# Interface mutations in a nanobody against a PBP domain-containing protein

The starting design is a 112-residue nanobody (VHH) directed at a PBP domain-containing protein from Oceanospirillales. All structures and outcomes here are computed, and none has been verified in the laboratory.

Target sequence: MHPIWRSLPLILLLMLLTRSGALYAEQTQIIAHPGVPVSYLSFQQLKAIFTSKQSVWPTGERISLFVLPASHPLQKAFCAEQMRLYCYQLERSWQRLLYSGFGTPPQQVEDERQLVQKVASTPGAIGFARKDYVDTQIKIIRVR

Starting nanobody: EVQLVESGGGLVQAGGSLRLSCVASGITLSGYDMAWYRQPPGNERDWVATIGERYKYYADSVKGRFTVSRDNAKNTLYLQMNSLEPEDTATYYCWDPDDQIWGQGTLVTVSS

A model of the two together, with the target as the first chain:
Amino acid sequence: MHPIWRSLPLILLLMLLTRSGALYAEQTQIIAHPGVPVSYLSFQQLKAIFTSKQSVWPTGERISLFVLPASHPLQKAFCAEQMRLYCYQLERSWQRLLYSGFGTPPQQVEDERQLVQKVASTPGAIGFARKDYVDTQIKIIRVR
Amino acid sequence: EVQLVESGGGLVQAGGSLRLSCVASGITLSGYDMAWYRQPPGNERDWVATIGERYKYYADSVKGRFTVSRDNAKNTLYLQMNSLEPEDTATYYCWDPDDQIWGQGTLVTVSS
């Protein structure tokens, strides 16, 4: 006789551990200059923007794309969560644009503070930050 | 079906004030971001202000002089423009980012 309820405390502990693990997981949000003319992006639009396949906003203003180094933990979280890619795959798409002479690769900054500052001060700018980052000078873009 | 109609533009002396209105139909303004843009003569369209649910944002050139607001009962977006300067001369447009619709614009001319 092997009652299933003997394993219930272990299952509940595993559920608690996964919930606690989610509390420690870094989550990202898409940020933009307040003058960027959209409030939301689809996943397809977000991918087109961050791979530099879309270079203008609906109003015709140029997109200024800011990112972190591929080694930065927040960049890795962005790649995994928002792009559903390893960062090296995203970096290769930018390198193809550079070698082809078409498109504008993203501007790389060193840390999150610089990324937020560049986005806040650059018309047409888009980037990312940790979900708990609070700044009244940036606009949060919803992804649908 | 979504329409935005701007009004309230006109000729005003430098230092004066003007209030623009943008009446929306086919959409409820509450819960969405709305924006004002302007196009000076012979120039590109520039962002002026954005109103969201919790925050208002302004271009540096208009901070402290312009105030964006909305009246949900009238489904109307407002731009209060104080201390107007000749550089504020432009056609002013409201913008619905979710539907990507412009209004037809209202001309503001600021004379010195």
């Amino acid at each position: 006789m092997h009652p299933i309820w003997r394993s219930l405390p272990l299952i509940l502990l595993l559920m608690l551990l996964t919930r606690s693990g989610a509390l420690y997981a870094e989550q990202t949000q898409i940020i933009a200059h307040p003058g960027v003319p959209v409030s939301y992006l689809s996943f397809q639009q977000l991918k087109a923007i961050f791979t530099s396949k879309q270079s203008v906003w609906p109003t015709g203003e140029r997109i200024s794309l800011f990112v972190l180094p591929a080694s930065h933990p927040l960049q890795k979280a962005f790649c995994a969560e928002q792009m559903r890619l390893y960062c090296y795959q995203l970096e290769r798409s930018w390198q193809r644009l550079l070698y082809s002479g078409f498109g504008t690769p993203p501007q790389q900054v060193e840390d999150e503070r610089q990324l937020v500052q560049k986005v806040a001060s650059t018309p047409g700018a888009i980037g990312f930050a940790r979900k708990d980052y609070v700044d009244t000078q940036i606009k949060i873009i919803r992804v649908r | 079906e979504v329409q935005l109609v701007e009004s309230g533009g006109g000729l005003v002396q430098a230092g004066g004030s003007l209030r623009l209105s943008c009446v929306a139909s086919g959409i409820t303004l509450s819960g969405y971001d709305m924006a004002w843009y302007r196009q000076p003569p012979g120039n590109e369209r520039d962002w002026v202000a954005t109103i969201g649910e919790r925050y208002k944002y302004y271009a540096d050139s208009v901070k402290g002089r312009f105030t964006v607001s909305r009246d949900n009962a009238k489904n109307t977006l407002y731009l209060q423009m104080n201390s107007l300067e000749p550089e504020d001369t432009a056609t002013y447009y409201c913008w619905d980012p979710d539907d990507q619709i412009w209004g037809q614009g209202t001309l503001v001319t600021v004379s010195s």

Residues are numbered sequentially along each chain, not by an antibody scheme. The nanobody sits mainly on target loops. Its framework Trp47 covers target His33, Pro34 and Gly35, while its Tyr37, Thr50 and Trp95 hydrogen-bond to the target backbone at Gly35, Pro34 and Pro37, respectively.

Binder Asp33 in CDR1 hydrogen-bonds to target Ser39. In CDR2, Tyr57 lies against target Pro34 and Ile138 and bonds to the latter's backbone. Binder Pro97, Asp98 and Gln100 in CDR3 and framework Trp102 meet target Val38, Tyr40, Pro58 and Thr59, respectively.

Each design mutates the incumbent, the best design up to that point. All mutations are in the binder.

## D33L, Y57Q and P97M

This design is predicted to bind worse than the starting nanobody. It cannot be placed reliably, so its contacts are unknown. Leu33 cannot form the side-chain hydrogen bond to target Ser39, Gln57 lacks the ring that covered target Pro34 and Ile138, and Met97 loosens CDR3 beside target Val38. Any of these could contribute.

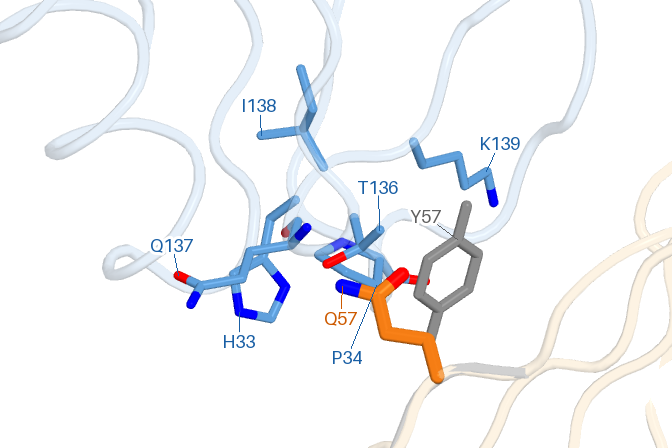
Y57Q overlaid on the incumbent's pose near target Pro34 and Ile138, with the old side chain gray, the new one orange and target residues blue. Only one of the repeated predictions is pictured each time, with dashes for its possible hydrogen bonds; only those that persist from model to model count as bonds in the text.

## D33W and Y57Q

With these mutations, the hold on the target is expected to loosen. No dependable pose emerges. Tryptophan puts a bulky ring where a small polar group met target Ser39, and glutamine again removes the aromatic surface facing target Pro34.

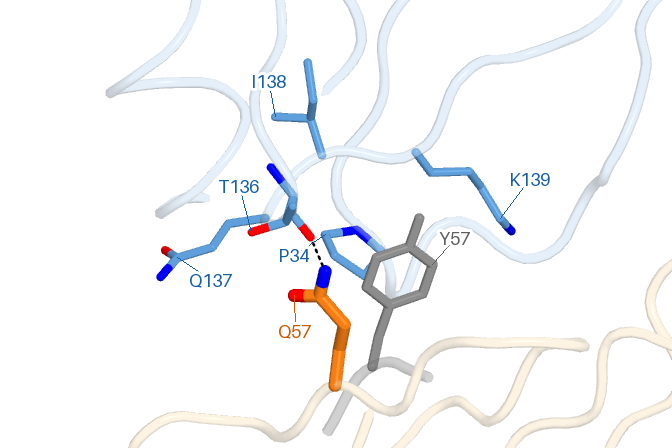
Y57Q beside target Pro34, Ile138 and Lys139.

## D33L, Y57I and D98E

With this set in place, the binder underperforms the incumbent in the prediction. Its placement is uncertain. Isoleucine is hydrophobic but lacks tyrosine's flat face and hydroxyl, Leu33 offers target Ser39 no polar partner, and Glu98 lengthens the acid beside target Tyr40. Their effects cannot be separated.

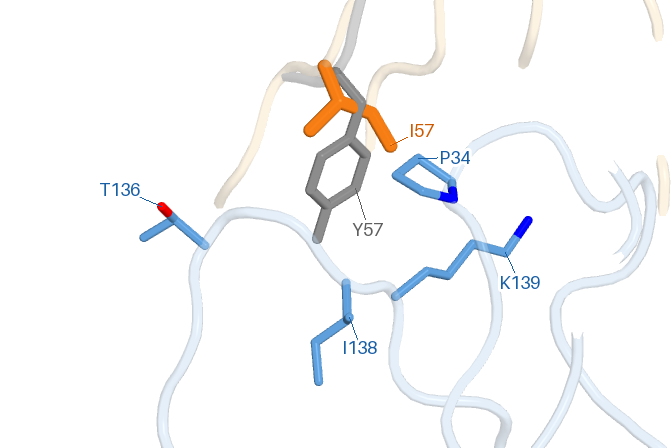
Y57I overlaid on the incumbent's pose near target Pro34 and Ile138.

## D33Q and Y55D

This pair is expected to lower affinity. Binder Tyr55 in CDR2 only grazed target Thr136, and glutamine could in principle still bond to target Ser39. The old contacts therefore explain little, and the model settles on no new arrangement.

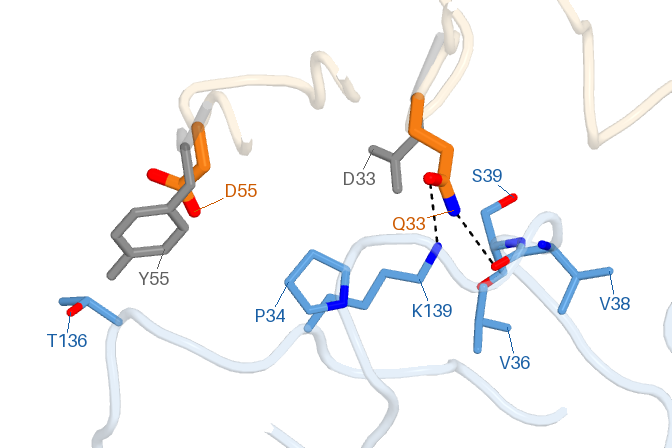
D33Q and Y55D with target Ser39, Thr136 and Lys139.

## D33N and P97Q

If tested, this design should come out ahead of the incumbent. Asn33 preserves aspartate's contact and hydrogen bond with target Ser39. Whereas Pro97 touched only target Val38, Gln97 also reaches target Pro37 and hydrogen-bonds to Ser39, although binder Tyr57 no longer rests against target Ile138.

The added polar contact is a plausible source of the gain, but neither mutation is tried alone. Both carry forward into the new incumbent.

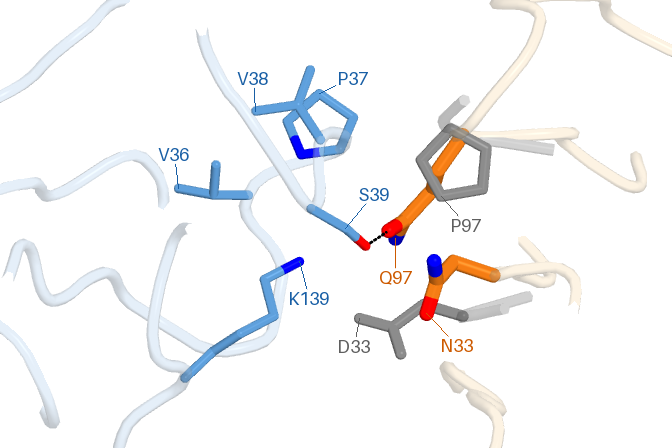
P97Q and D33N near target Pro37, Val38 and Ser39.

## N33E, Y57F and D98R

The predicted binding outcome, relative to the incumbent, is a large gain. Glu33 gives up the hydrogen bond to target Ser39 but stays against that residue and forms a salt bridge with target Lys139. Phe57 loses the hydroxyl and the bond to the target Ile138 backbone, yet its ring now contacts Pro34, Ile138 and Lys139.

Binder Asp98 had only brushed target Tyr40, and Arg98 makes no lasting contact. Binder Gln97 leaves target Pro37 and adds a bond to the Ser39 backbone.

Lysine has a charged tip on a hydrocarbon stem, so an acid and a nonpolar ring may suit it jointly. The gain belongs to the combination, and all three mutations carry forward as the incumbent.

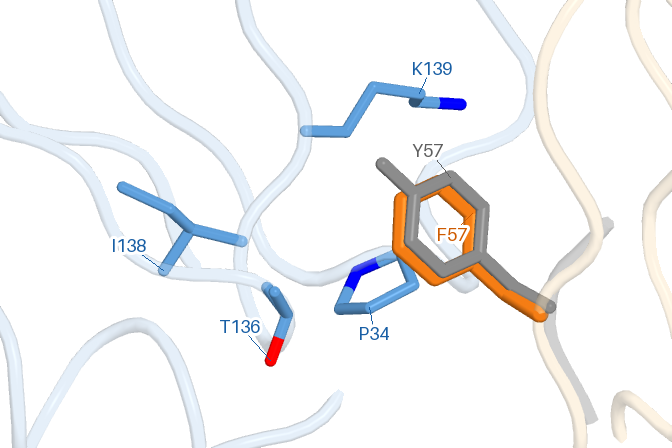
Y57F beside target Pro34, Ile138 and Lys139.

## E33D, T50S and Y55R

This design is modelled to bind worse than the incumbent. The shorter Asp33 hydrogen-bonds to target Ser39 but loses the salt bridge to Lys139. Ser50 in CDR2, like the threonine before it, only skims target Pro34.

Arg55 exchanges faint contact with target Ser39 and Lys139 for packing and a backbone hydrogen bond at Thr136. Binder Gln97 gains contact with target Pro37 and a bond to Lys139. These additions apparently do not make up for what is lost.

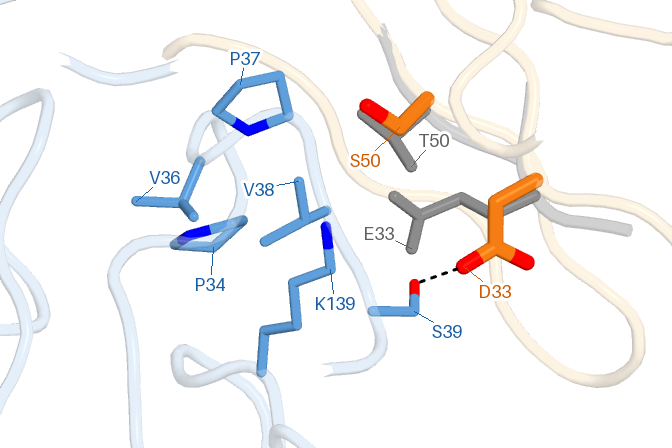
E33D and T50S with target Pro34, Ser39 and Lys139.

## E33D and Q97L

The binder's grip is predicted to weaken sharply when these mutations are present. The pose is unresolved. Leucine cannot reproduce the glutamine side chain's hydrogen bonding to target Ser39, and aspartate has less reach toward target Lys139, so both polar anchors may suffer.

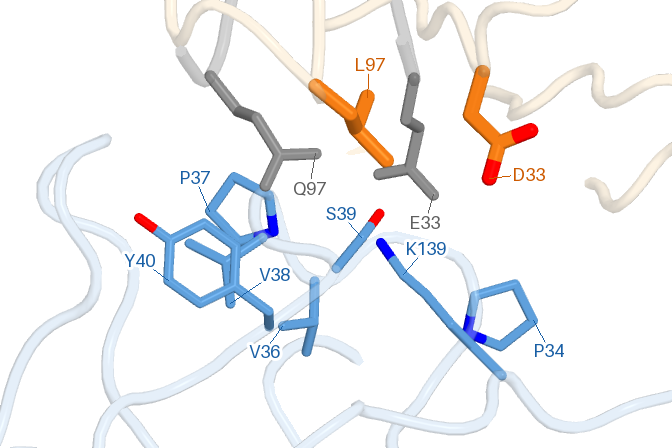
Q97L and E33D near target Val38, Ser39 and Lys139.

## T50N, Y55D and F57I

Carrying these mutations, the binder falls far short of the incumbent in the model. No trustworthy placement is found. Positions 50 and 55 touched the target only lightly, which makes the loss of the ring against target Pro34, Ile138 and Lys139 a likely factor. The new polar side chains may also interfere.

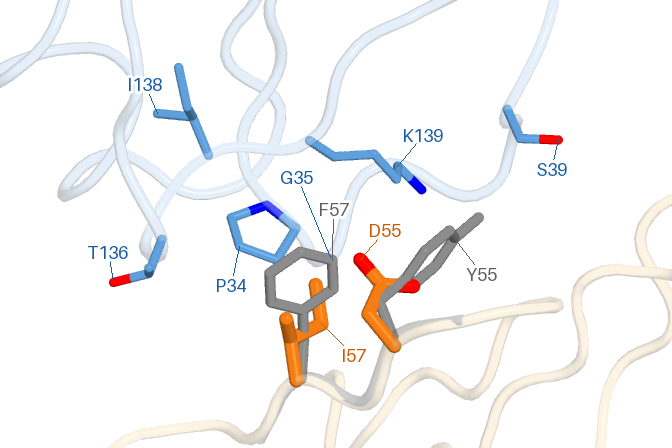
F57I and Y55D overlaid on the incumbent's pose near target Pro34, Ile138 and Lys139.

## T50V and W95F

These mutations are expected to reduce affinity greatly. The new contacts cannot be assigned. In the incumbent, Trp95 spans target Pro37, Pro58 and Thr59 and bonds to the Pro37 backbone, whereas phenylalanine is smaller and has no ring NH to donate. Val50 also removes a hydroxyl near target Pro34.

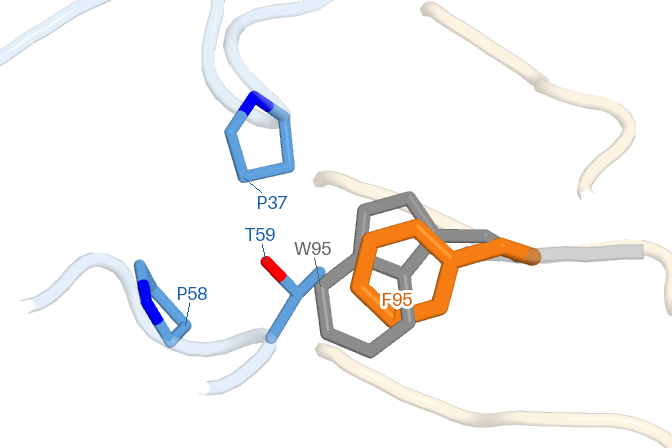
W95F overlaid on the incumbent's pose near target Pro37, Pro58 and Thr59.

## F57Y, W95H and Q100L

In a test, this design is predicted to finish far behind the incumbent. Its binding mode is uncertain. Histidine can donate a hydrogen bond but offers less surface than tryptophan to target Pro37, Pro58 and Thr59. Tyr57 restores a hydroxyl near target Ile138 and Leu100 replaces an amide beside Pro58, so the cause remains open.

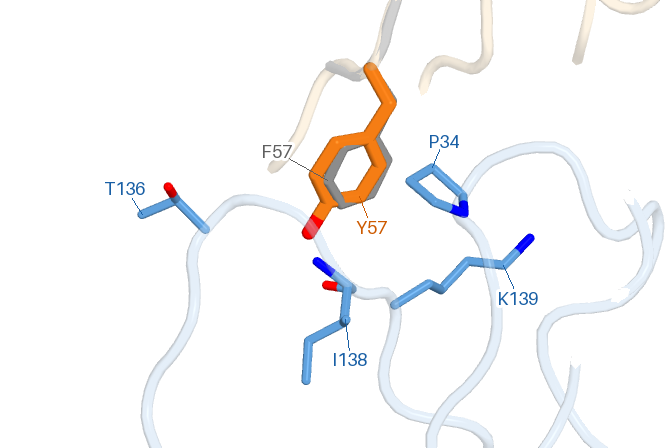
F57Y overlaid on the incumbent's pose near target Pro34, Ile138 and Lys139.

## T50L, Y55K and F57V

Against the incumbent, the computed outcome is a large loss. The model offers no reliable pose. Valine is probably too small to span target Pro34, Ile138 and Lys139 as phenylalanine did. Leu50 adds bulk near target Pro34, and Lys55 may be repelled by target Lys139.

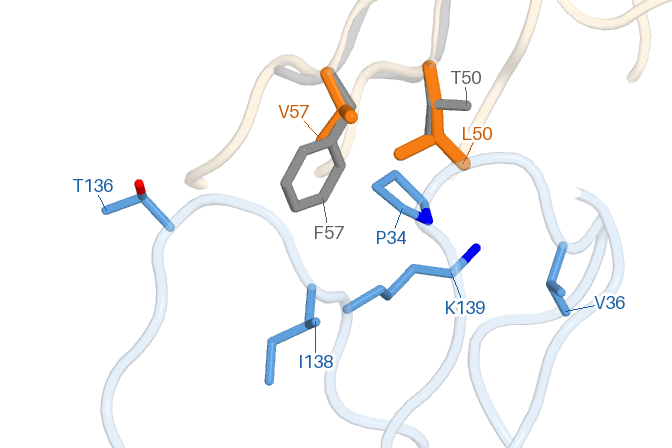
F57V and T50L overlaid on the incumbent's pose near target Pro34 and Ile138.

## Y55F and F57Y

The interface of this design is predicted to be much weaker. A hydroxyl in effect moves from one CDR2 ring to the other. Phe55 loses its faint contact with target Ser39 and Lys139, while Tyr57 keeps Pro34 but leaves Ile138 and Lys139.

Binder Tyr37 gains contact with target Thr59, and Gln97 picks up target Pro37 and a bond to the Val38 backbone. This suggests a shifted fit that does not compensate for the lost packing.

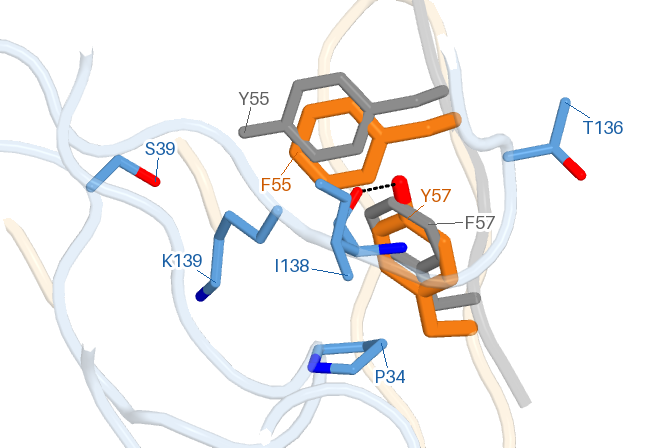
F57Y and Y55F with target Pro34, Ile138 and Lys139.

## E33D, F57Y and Q97N

Given these mutations, the hold on the target is expected to slacken considerably. Asp33 retains the salt bridge to target Lys139 and bonds to Ser39 through the backbone. Tyr57 keeps phenylalanine's contacts and adds a bond to the target Ile138 backbone. The shorter Asn97 touches target Pro37 and Val38 and still bonds to Ser39, but no longer to its backbone.

So much survives that the contacts do not account for the size of the loss. A salt bridge alone appears insufficient.

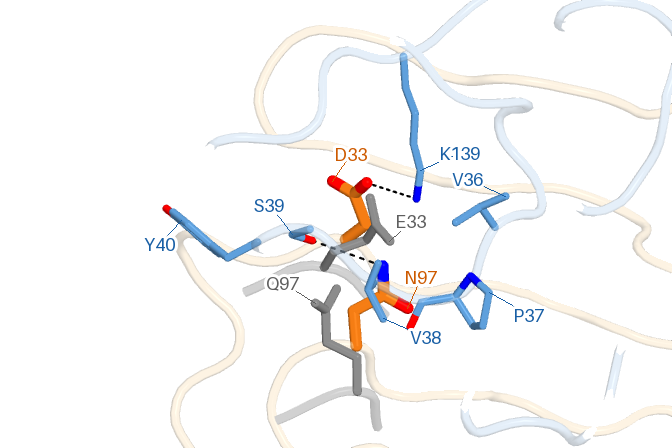
Q97N and E33D near target Val38, Ser39 and Lys139.

## E33L and F57R

With this pair in place, the modelled binder performs far below the incumbent. Its position is undetermined. Leucine cannot form the salt bridge to target Lys139, and arginine brings a like charge to where the phenyl ring met that lysine. Both changes plausibly disfavor this patch.

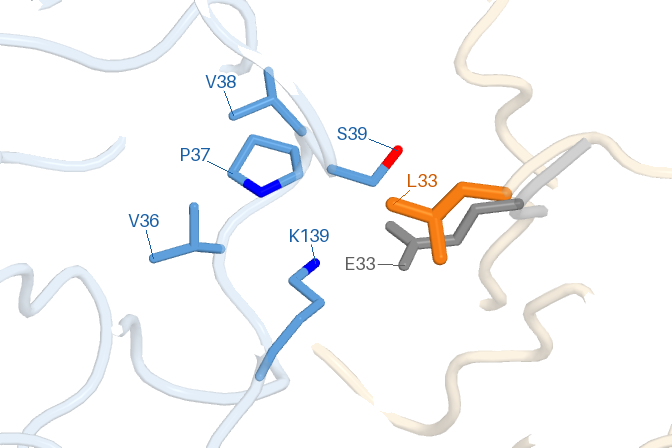
E33L overlaid on the incumbent's pose near target Ser39 and Lys139.

## E33W and F57Q

These mutations are predicted to lower affinity substantially. No clear docking results. Tryptophan removes the charge paired with target Lys139 and may crowd Ser39, while glutamine is a polar, flexible substitute for the ring against target Pro34 and Ile138.

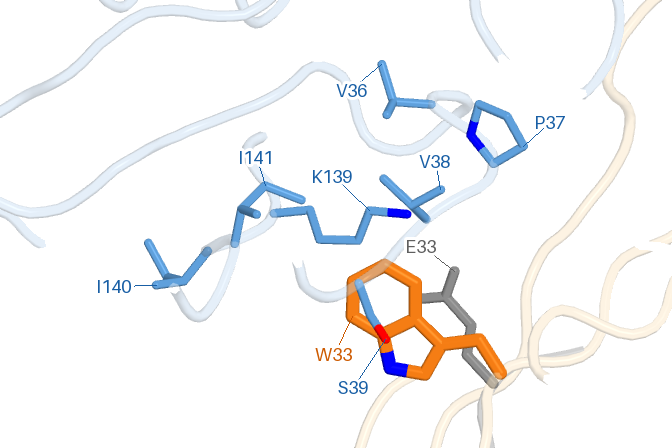
E33W overlaid on the incumbent's pose near target Ser39 and Lys139.

## E33G, T50S and Y55F

Were it tested, this design would be expected to trail the incumbent by a wide margin. Its pose is in doubt. Glycine leaves no side chain to meet target Ser39 or Lys139. This seems the likeliest cause, since the other mutations trim residues in marginal contact, but it is not isolated.

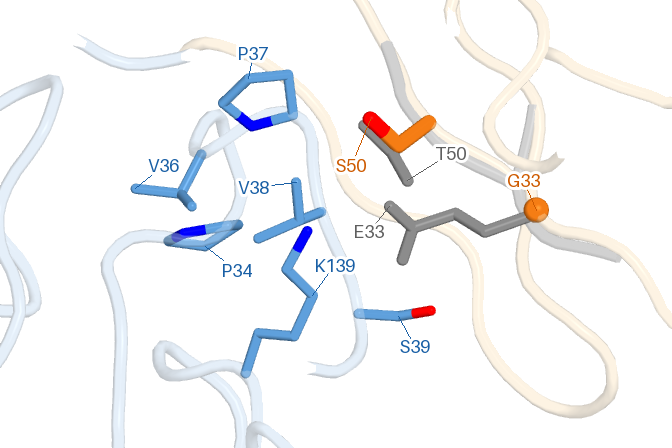
E33G and T50S overlaid on the incumbent's pose near target Pro34, Ser39 and Lys139.

## E33D, K56T and Q100L

The predicted result for binding is a large loss relative to the incumbent. Asp33 bonds to target Ser39 but forfeits the Lys139 salt bridge. CDR2 position 56 has no stable target contact as lysine or threonine, and Leu100 meets target Pro58 as glutamine did.

Binder Thr50 gains a bond to the target Pro34 backbone, while Gln97 gains contact with Pro37 but loses its bond to the Ser39 backbone. The changes around Ser39 and Lys139 offer the most plausible explanation.

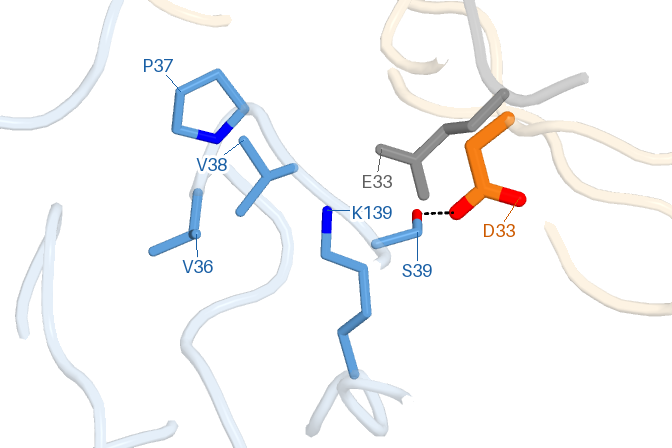
E33D near target Val38, Ser39 and Lys139.

## Final design

The best design overall is the one produced by N33E, Y57F and D98R. It differs from the start by D33E, Y57F, P97Q and D98R and is predicted to bind far better, with moderate confidence in the modelled interface.

Final nanobody: EVQLVESGGGLVQAGGSLRLSCVASGITLSGYEMAWYRQPPGNERDWVATIGERYKFYADSVKGRFTVSRDNAKNTLYLQMNSLEPEDTATYYCWDQRDQIWGQGTLVTVSS

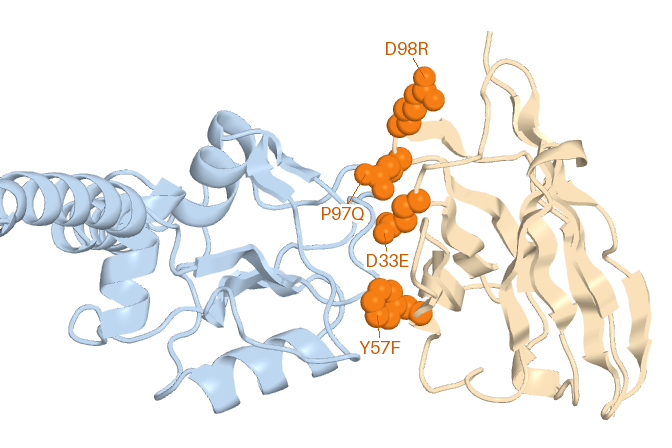
The final complex, with the target pale blue, the binder pale orange and the side chains that differ from the start as orange spheres.

## What the target wants from a binder

The predictions favor glutamate at binder position 33, with the charge and reach to pair with target Lys139, and phenylalanine at 57, lying across target Pro34, Ile138 and Lys139. At 97 they favor glutamine, which rests against target Val38 and hydrogen-bonds to Ser39, including its backbone. At 95 they favor tryptophan, which combines a broad ring with a donor for the target Pro37 backbone.

The remaining support comes from binder Tyr37 and Trp47 along target His33 to Gly35, and from Gln100 and Trp102 at target Pro58 and Thr59. Of these, only Gln100 is varied. Arg98 is retained without evidence of a direct role.

The predictions argue against hydrophobic residues or glycine at 33, non-aromatic residues at 57, smaller rings at 95, and leucine or asparagine at 97. Even returning to Asp33 or Tyr57 accompanies a predicted loss each time, and no design that alters the lightly engaged positions 50 or 55 improves. Because every design combines mutations, these preferences are inferences from combinations rather than established single-residue effects.